Mutating a nanobody against CutA

The target was CutA, a divalent-cation tolerance protein from Candidatus Poseidoniales. Its site was a largely helical surface, where leucines lay among charged side chains, bordered by loops and a strand.

The target sequence: MSITSIEDFMSSPLFMPEQLLIILTTLPSEWDEYRVGSFAQLLLESGAACIEYSPVQSVYRWEGQVTSSKEWKLEIKSSFSCKKRLLDVLSLHHPYDVPQLVYLSAETSELYATWASQDLPKDAGE

The starting nanobody: QVQLQESGGGLVQAGGSLRLSCAASGTTVSDKAMGWYRQAPGKEREFVATILSDGRILYADSVKGRFTISRDNAKNTVYLQMNSLKPEDTAVYYCAVLDYDDDDDYRGYKYWGQGTQVTVSS

A model of the two together, with the target as the first chain:
Amino acid sequence: MSITSIEDFMSSPLFMPEQLLIILTTLPSEWDEYRVGSFAQLLLESGAACIEYSPVQSVYRWEGQVTSSKEWKLEIKSSFSCKKRLLDVLSLHHPYDVPQLVYLSAETSELYATWASQDLPKDAGE
Amino acid sequence: QVQLQESGGGLVQAGGSLRLSCAASGTTVSDKAMGWYRQAPGKEREFVATILSDGRILYADSVKGRFTISRDNAKNTVYLQMNSLKPEDTAVYYCAVLDYDDDDDYRGYKYWGQGTQVTVSS
């Protein structure tokens, strides 16, 4: 099959935009960077491709008052095949009783999606 | 109602072994993420070992190669085999299970056991 235009490409049975799962959460500011890094390493071992973290200021309404607090923002990138596993790890290990867990579906390049879909060996033996 | 009961703790000499058990009721262990955690006096609770719902196993670096998590679905029980024990393994060990609401695919509820004491002497 030959693809000769953008319109042909978009309607081709071979056109499949690559998908990326992005999970957003926050961690307590009381954690130092080493502890945040250890949590990120756990997510990597669970199949996450990349974890970015940074300090953030959260502003929200609680019991009729505007509240502001410092937190760590985490952005977790992975393939959708790891979604359930990452949910399990986040729910089990997250320090908050009711953590922020926001899931986004994003498009990405084929090369990045392929890289992000690589899973770590559970028990490589070698 | 989900309940977890740990057992198998005790006093053991350094280099020795113990097997901890976590018997579950009110839920099944076969398809749930479960884990072992420990808390030493004056320290925060720390991760030890987890077996995830799809069977993937995770260990803390400090116990890798010495501890083994497993589950017995027929007995509805999760185990922690602890070998080559060191004094720094002394802690109260807690079992936890993640159980999901039928209608909530985005957050599980975490249930804890009462804990069992492990003391490793030199």

Every structure and outcome here came from computation, and none from measurement. Numbering ran sequentially along each chain, without an antibody scheme. Mutated residues were always the binder's, and their partners the target's. Each mutant was made from and compared with the incumbent, the best design so far.

The first mutant changed CDR3: Y to F at position 100, R to A at 107, G to S at 108 and K to G at 110. The originals had hydrogen-bonded to target D88, D97, S91, and L92 and H94, respectively. The set was expected to hurt badly. No reliable pose emerged, perhaps because several polar anchors vanished together.

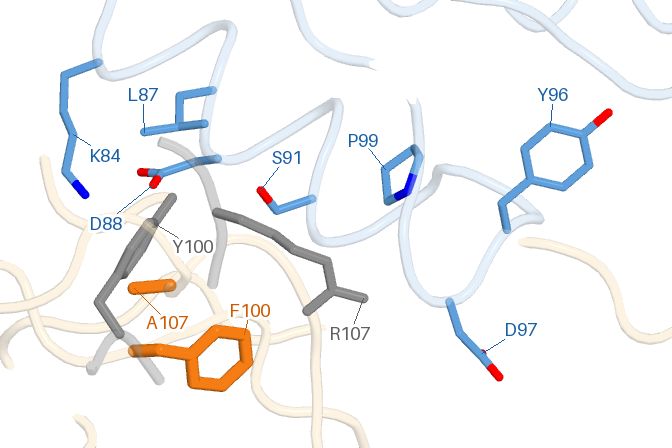
Y to F at 100 and R to A at 107, overlaid on the earlier pose near target D88 and D97, with old side chains gray, new ones orange and target residues blue. Here and below, any dashes link polar atoms that lie close in one sampled model; some don't hold up in repeat predictions, and the text doesn't count them.

Next came D to N at position 54, where the CDR2 aspartate formed a salt bridge with target R85. This alone was expected to hurt severely, and the binder could not be placed with confidence. Asparagine is similar in size but neutral, so the charge probably mattered.

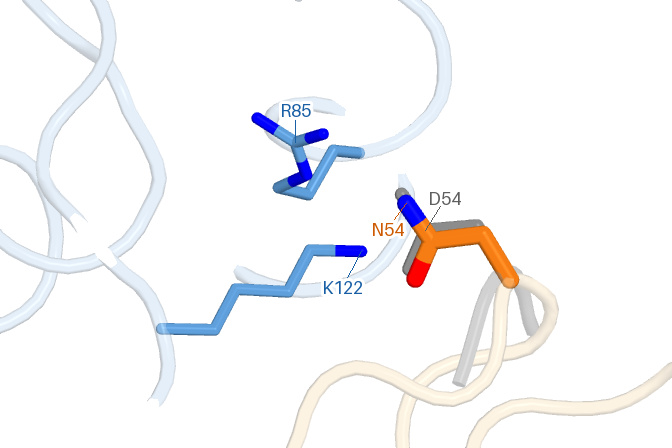
D to N at 54, overlaid on the earlier pose beside target R85 and K122.

R to Y at position 107 and G to Q at 108 replaced residues bonded to the target's D97 backbone and S91. The pair was expected to hurt. Q108 still reached S91, but Y107 found no lasting partner and binder Y100 left target L87, losses that may explain the decline.

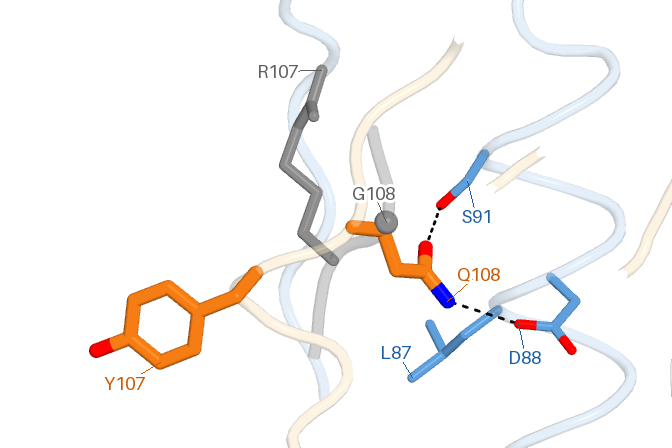
R to Y at 107 and G to Q at 108 near target L87, D88 and S91, with the old binder overlaid on the new pose.

T to S at position 50 came with K to R at 110. Both old residues lay against target L92; T50 bonded to H93, and K110 to the L92 and H94 backbone. These mutations were expected to help, and both were kept. S50 retained its bond, while R110 added the target's Y96 backbone and a salt bridge to D97. Arginine's broad, charged tip plausibly suited that loop, though the pairing left the credit uncertain.

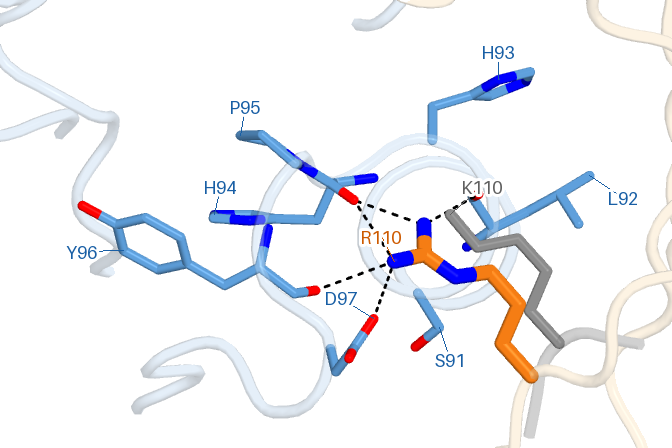
K to R at 110 beside target residues S91 through D97.

Another mutant combined M to I at position 34, G to L at 35, R to H at 56 and R to H at 110. The first two had grazed target L92, R56 had contacted E45 and R85, and R110 had held the loop. The combination was expected to hurt greatly and gave no dependable pose. Shortened side chains, or crowding at 35, could have been responsible.

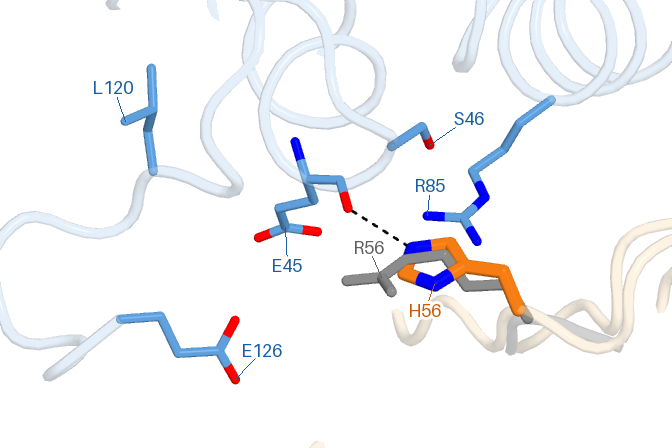
R to H at 56 near target E45, S46 and R85.

D to N at position 54 returned alongside Y to N at 106, altering the partner of target R85 and a tyrosine that brushed L87 and Y103. Heavy damage to binding was expected, and the pose was uncertain. Since N54 had done that alone, little could be learned about 106.

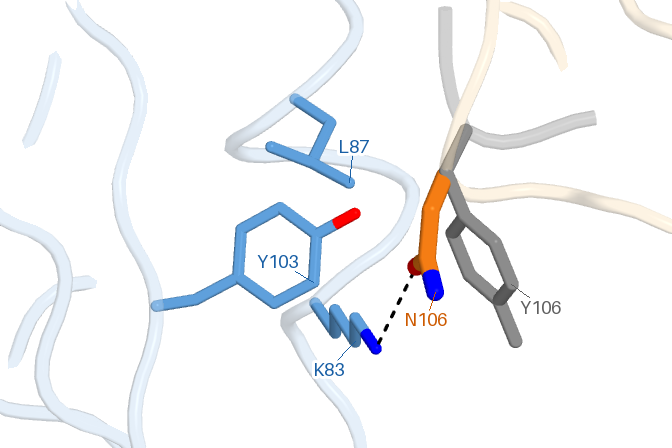
Y to N at 106 near target K83, L87 and Y103.

R to F at position 107 replaced an arginine that by now only skimmed target L87. It was expected to help, and this mutant became the incumbent. The ring settled against target L87, L101 and Y103, probably covering a hydrophobic patch. Tyrosine had not done so earlier, but it carried a hydroxyl and had different neighbours, including Q108.

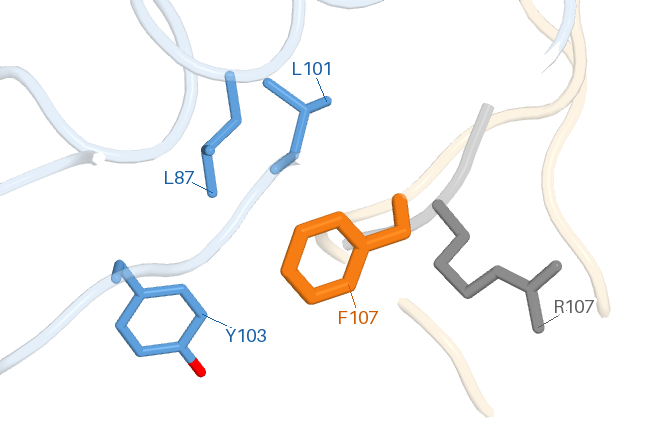
R to F at 107 with target L87, L101 and Y103.

Then came S to N at position 50, which bonded to target H93, and L to R at 98, which rested on D88, S91 and L92. Together they were expected to hurt sharply. N50 kept its bond, but R98 packed against S91 only, and binder Y37 lost its bond to H93. A long, charged residue may have fitted leucine's space poorly.

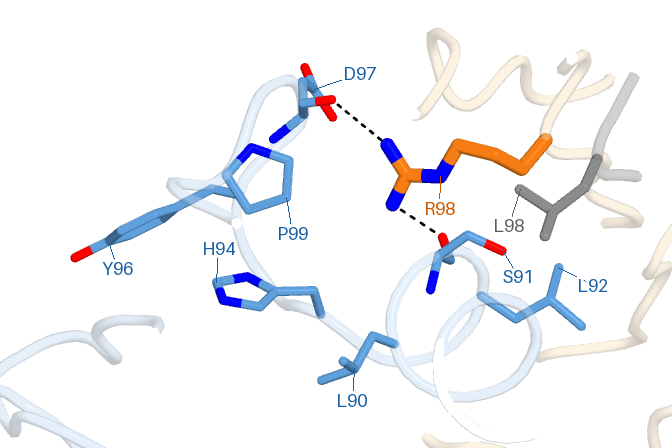
L to R at 98 near target S91, L92 and D97.

L to H at position 98 revisited that leucine, together with F to W at 107 on the target's L87 patch. Little difference was expected, so the incumbent stayed. H98 kept only S91, while W107 touched target L90, S91, P99 and L101 and bonded to the D97 backbone. Gains and losses may have cancelled.

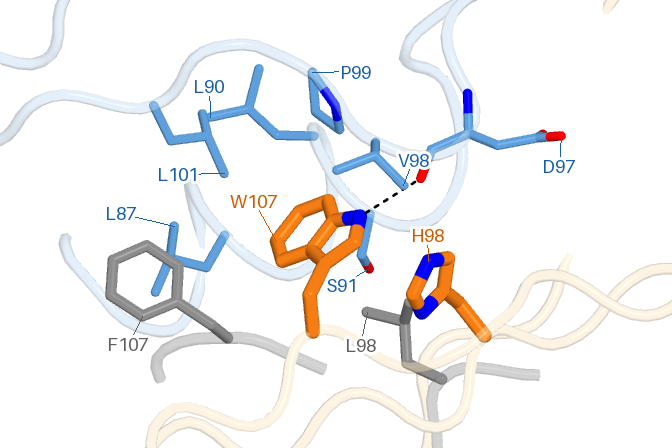
F to W at 107 and L to H at 98 near target S91, P99 and L101.

L to T at position 58 and R to L at 110 changed the residues on target L42 and the D97 loop. The expectation was that they would hurt a great deal. Both replacements made only glancing contact, and binder Y37 and S50 lost their bonds to target H93. Leucine's side chain cannot hydrogen-bond, which likely contributed.

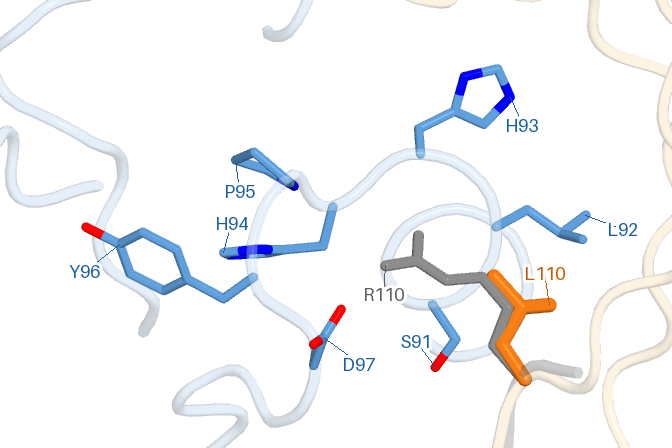
R to L at 110 beside target L92, H94, Y96 and D97.

A to L at position 33 was paired with Y to T at 59. The alanine had lightly touched target D88 and L92, and the tyrosine had no regular partner. This mutant was expected to hurt binding badly and lacked a convincing pose. Leucine may have been too bulky so near the helix.

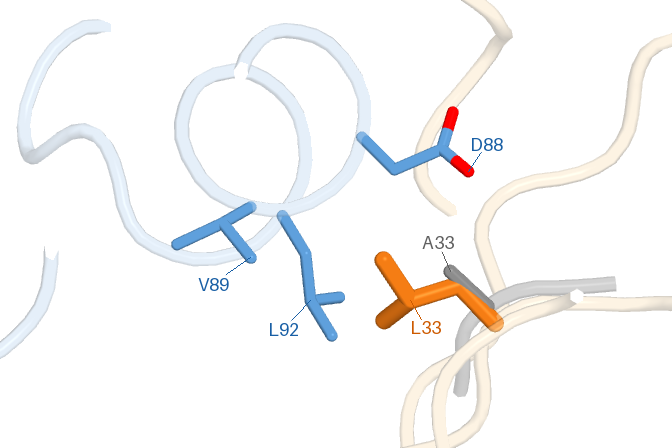
A to L at 33 near target D88, V89 and L92.

S to T at position 50 restored the original residue opposite target H93. The effect was expected to be neutral, and serine stayed. Threonine's hydroxyl made the same bond, suggesting that the earlier gain had come from R110.

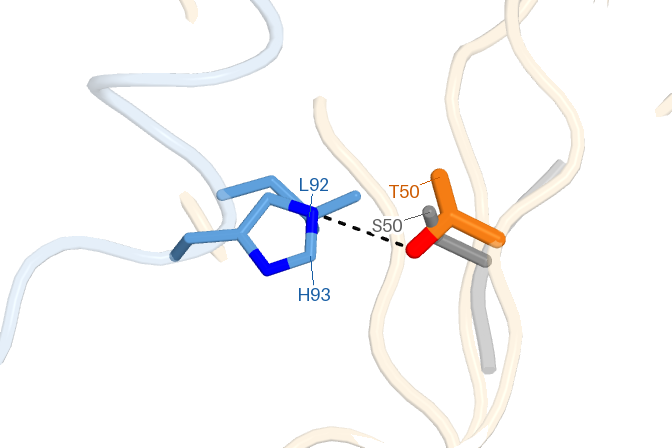
S to T at 50 with target L92 and H93.

R to Q at position 110 changed only the residue holding the target's loop backbone and D97. It was expected to hurt. Glutamine bonded to the S91 and L92 backbone but missed H94, Y96 and D97, so reach and positive charge both seemed useful.

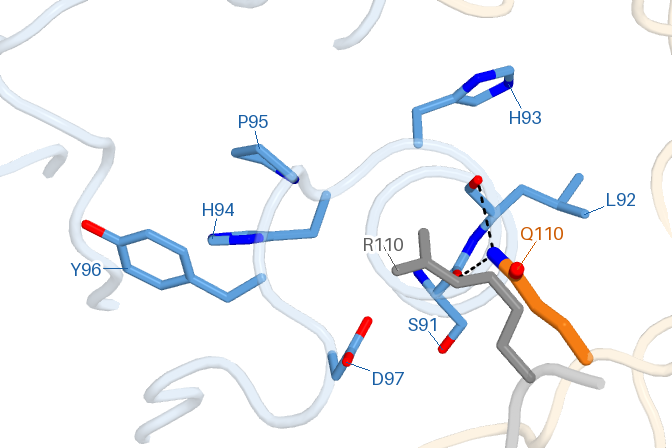
R to Q at 110 beside target residues S91 through D97.

D to E at position 105 lengthened a residue whose backbone bonded to target K84. This was expected neither to help nor to hurt, and was not kept. The bond persisted, presumably because it did not involve the side chain.

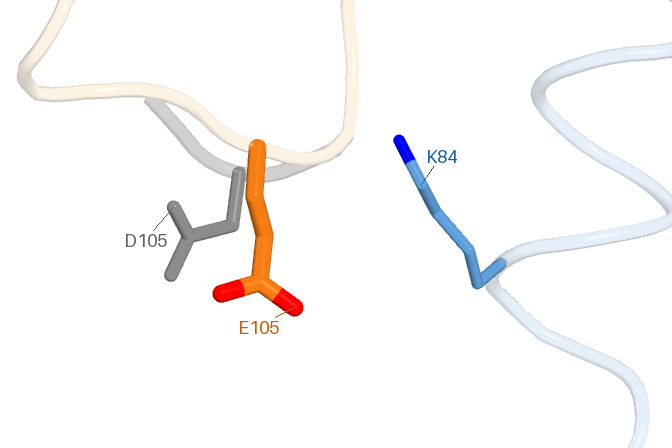
D to E at 105 beside target K84.

One mutant carried D to N at position 31, D to S at 102, Y to D at 106 and Y to K at 109. Only Y106 had consistently touched the target, at K83, K84 and L87. The set was expected to help, and all four entered the incumbent. D106 formed a salt bridge with target K83 and a hydrogen bond with Y103, while the others still lacked stable contacts. That made D106 the likeliest contributor, although no mutant isolated it.

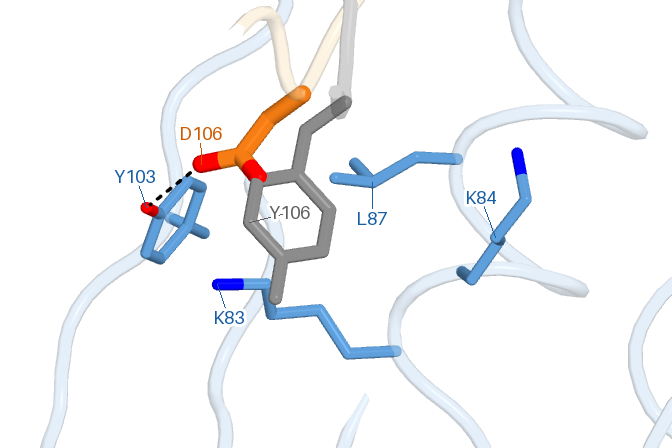
Y to D at 106 with target K83, K84, L87 and Y103.

M to I at position 34 and V to Y at 97, both marginal to target L92, accompanied D to F at 106 and F to W at 107, the partners of K83 and the L87 patch. They were expected to hurt severely. F106 lost the salt bridge and hydrogen bond, and W107 touched target P99 and L101 but left L87 and Y103. Tryptophan had appeared in a neutral mutant, so the other mutations probably contributed.

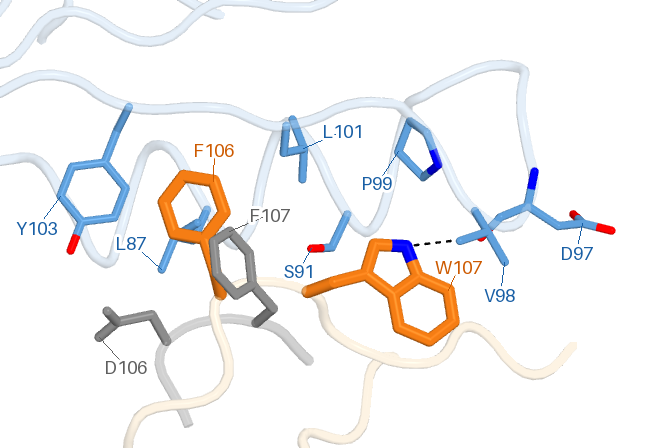
F to W at 107 and D to F at 106 near target P99, L101 and Y103.

L to M at position 52, A to F at 96, D to E at 106 and R to I at 110 came together. L52 had rested on target R85 and V89, A96 had grazed L92, D106 had held K83 and Y103, and R110 the loop. These were expected to hurt greatly, and no trustworthy pose remained. Losing arginine was a plausible cause, but there were no contacts to settle it.

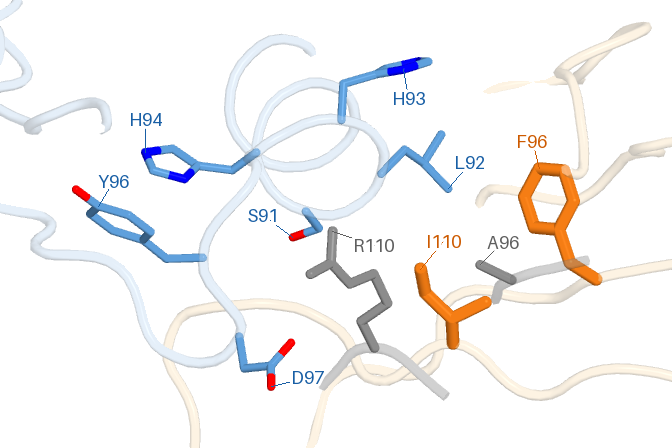
R to I at 110 and A to F at 96 near target L92, H94 and D97.

The best design therefore carried N31, S50, S102, D106, F107, K109 and R110. It had a confidently modelled interface and was predicted to bind far better than the start.

Its sequence: QVQLQESGGGLVQAGGSLRLSCAASGTTVSNKAMGWYRQAPGKEREFVASILSDGRILYADSVKGRFTISRDNAKNTVYLQMNSLKPEDTAVYYCAVLDYDSDDDDFGKRYWGQGTQVTVSS

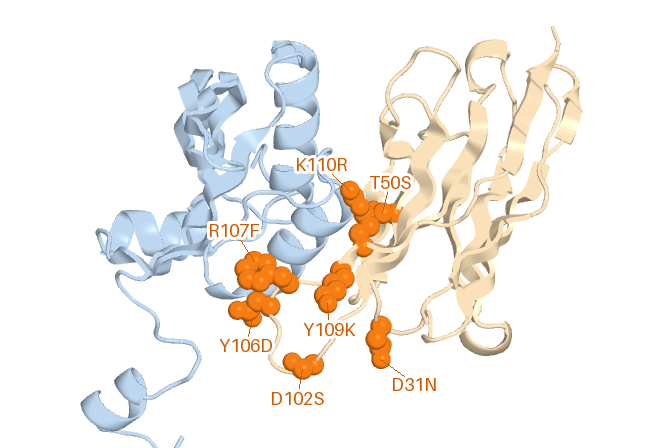
The final complex, with the target pale blue, the binder pale orange and side chains that differ from the start as orange spheres.

Overall, the predictions favored an acid at binder position 54 facing target R85, arginine at 110 for the loop ending at D97, and phenylalanine at 107 on L87, L101 and Y103. Less directly, they supported aspartate at 106 opposite K83 and leucine at 98 against L92. Either serine or threonine at 50 served target H93, which the binder's framework Y37 and F47 also contacted. They argued against neutralizing 54 or putting a shorter, uncharged residue at 110 and, more tentatively, against bulk at 33 or 35 and arginine at 98.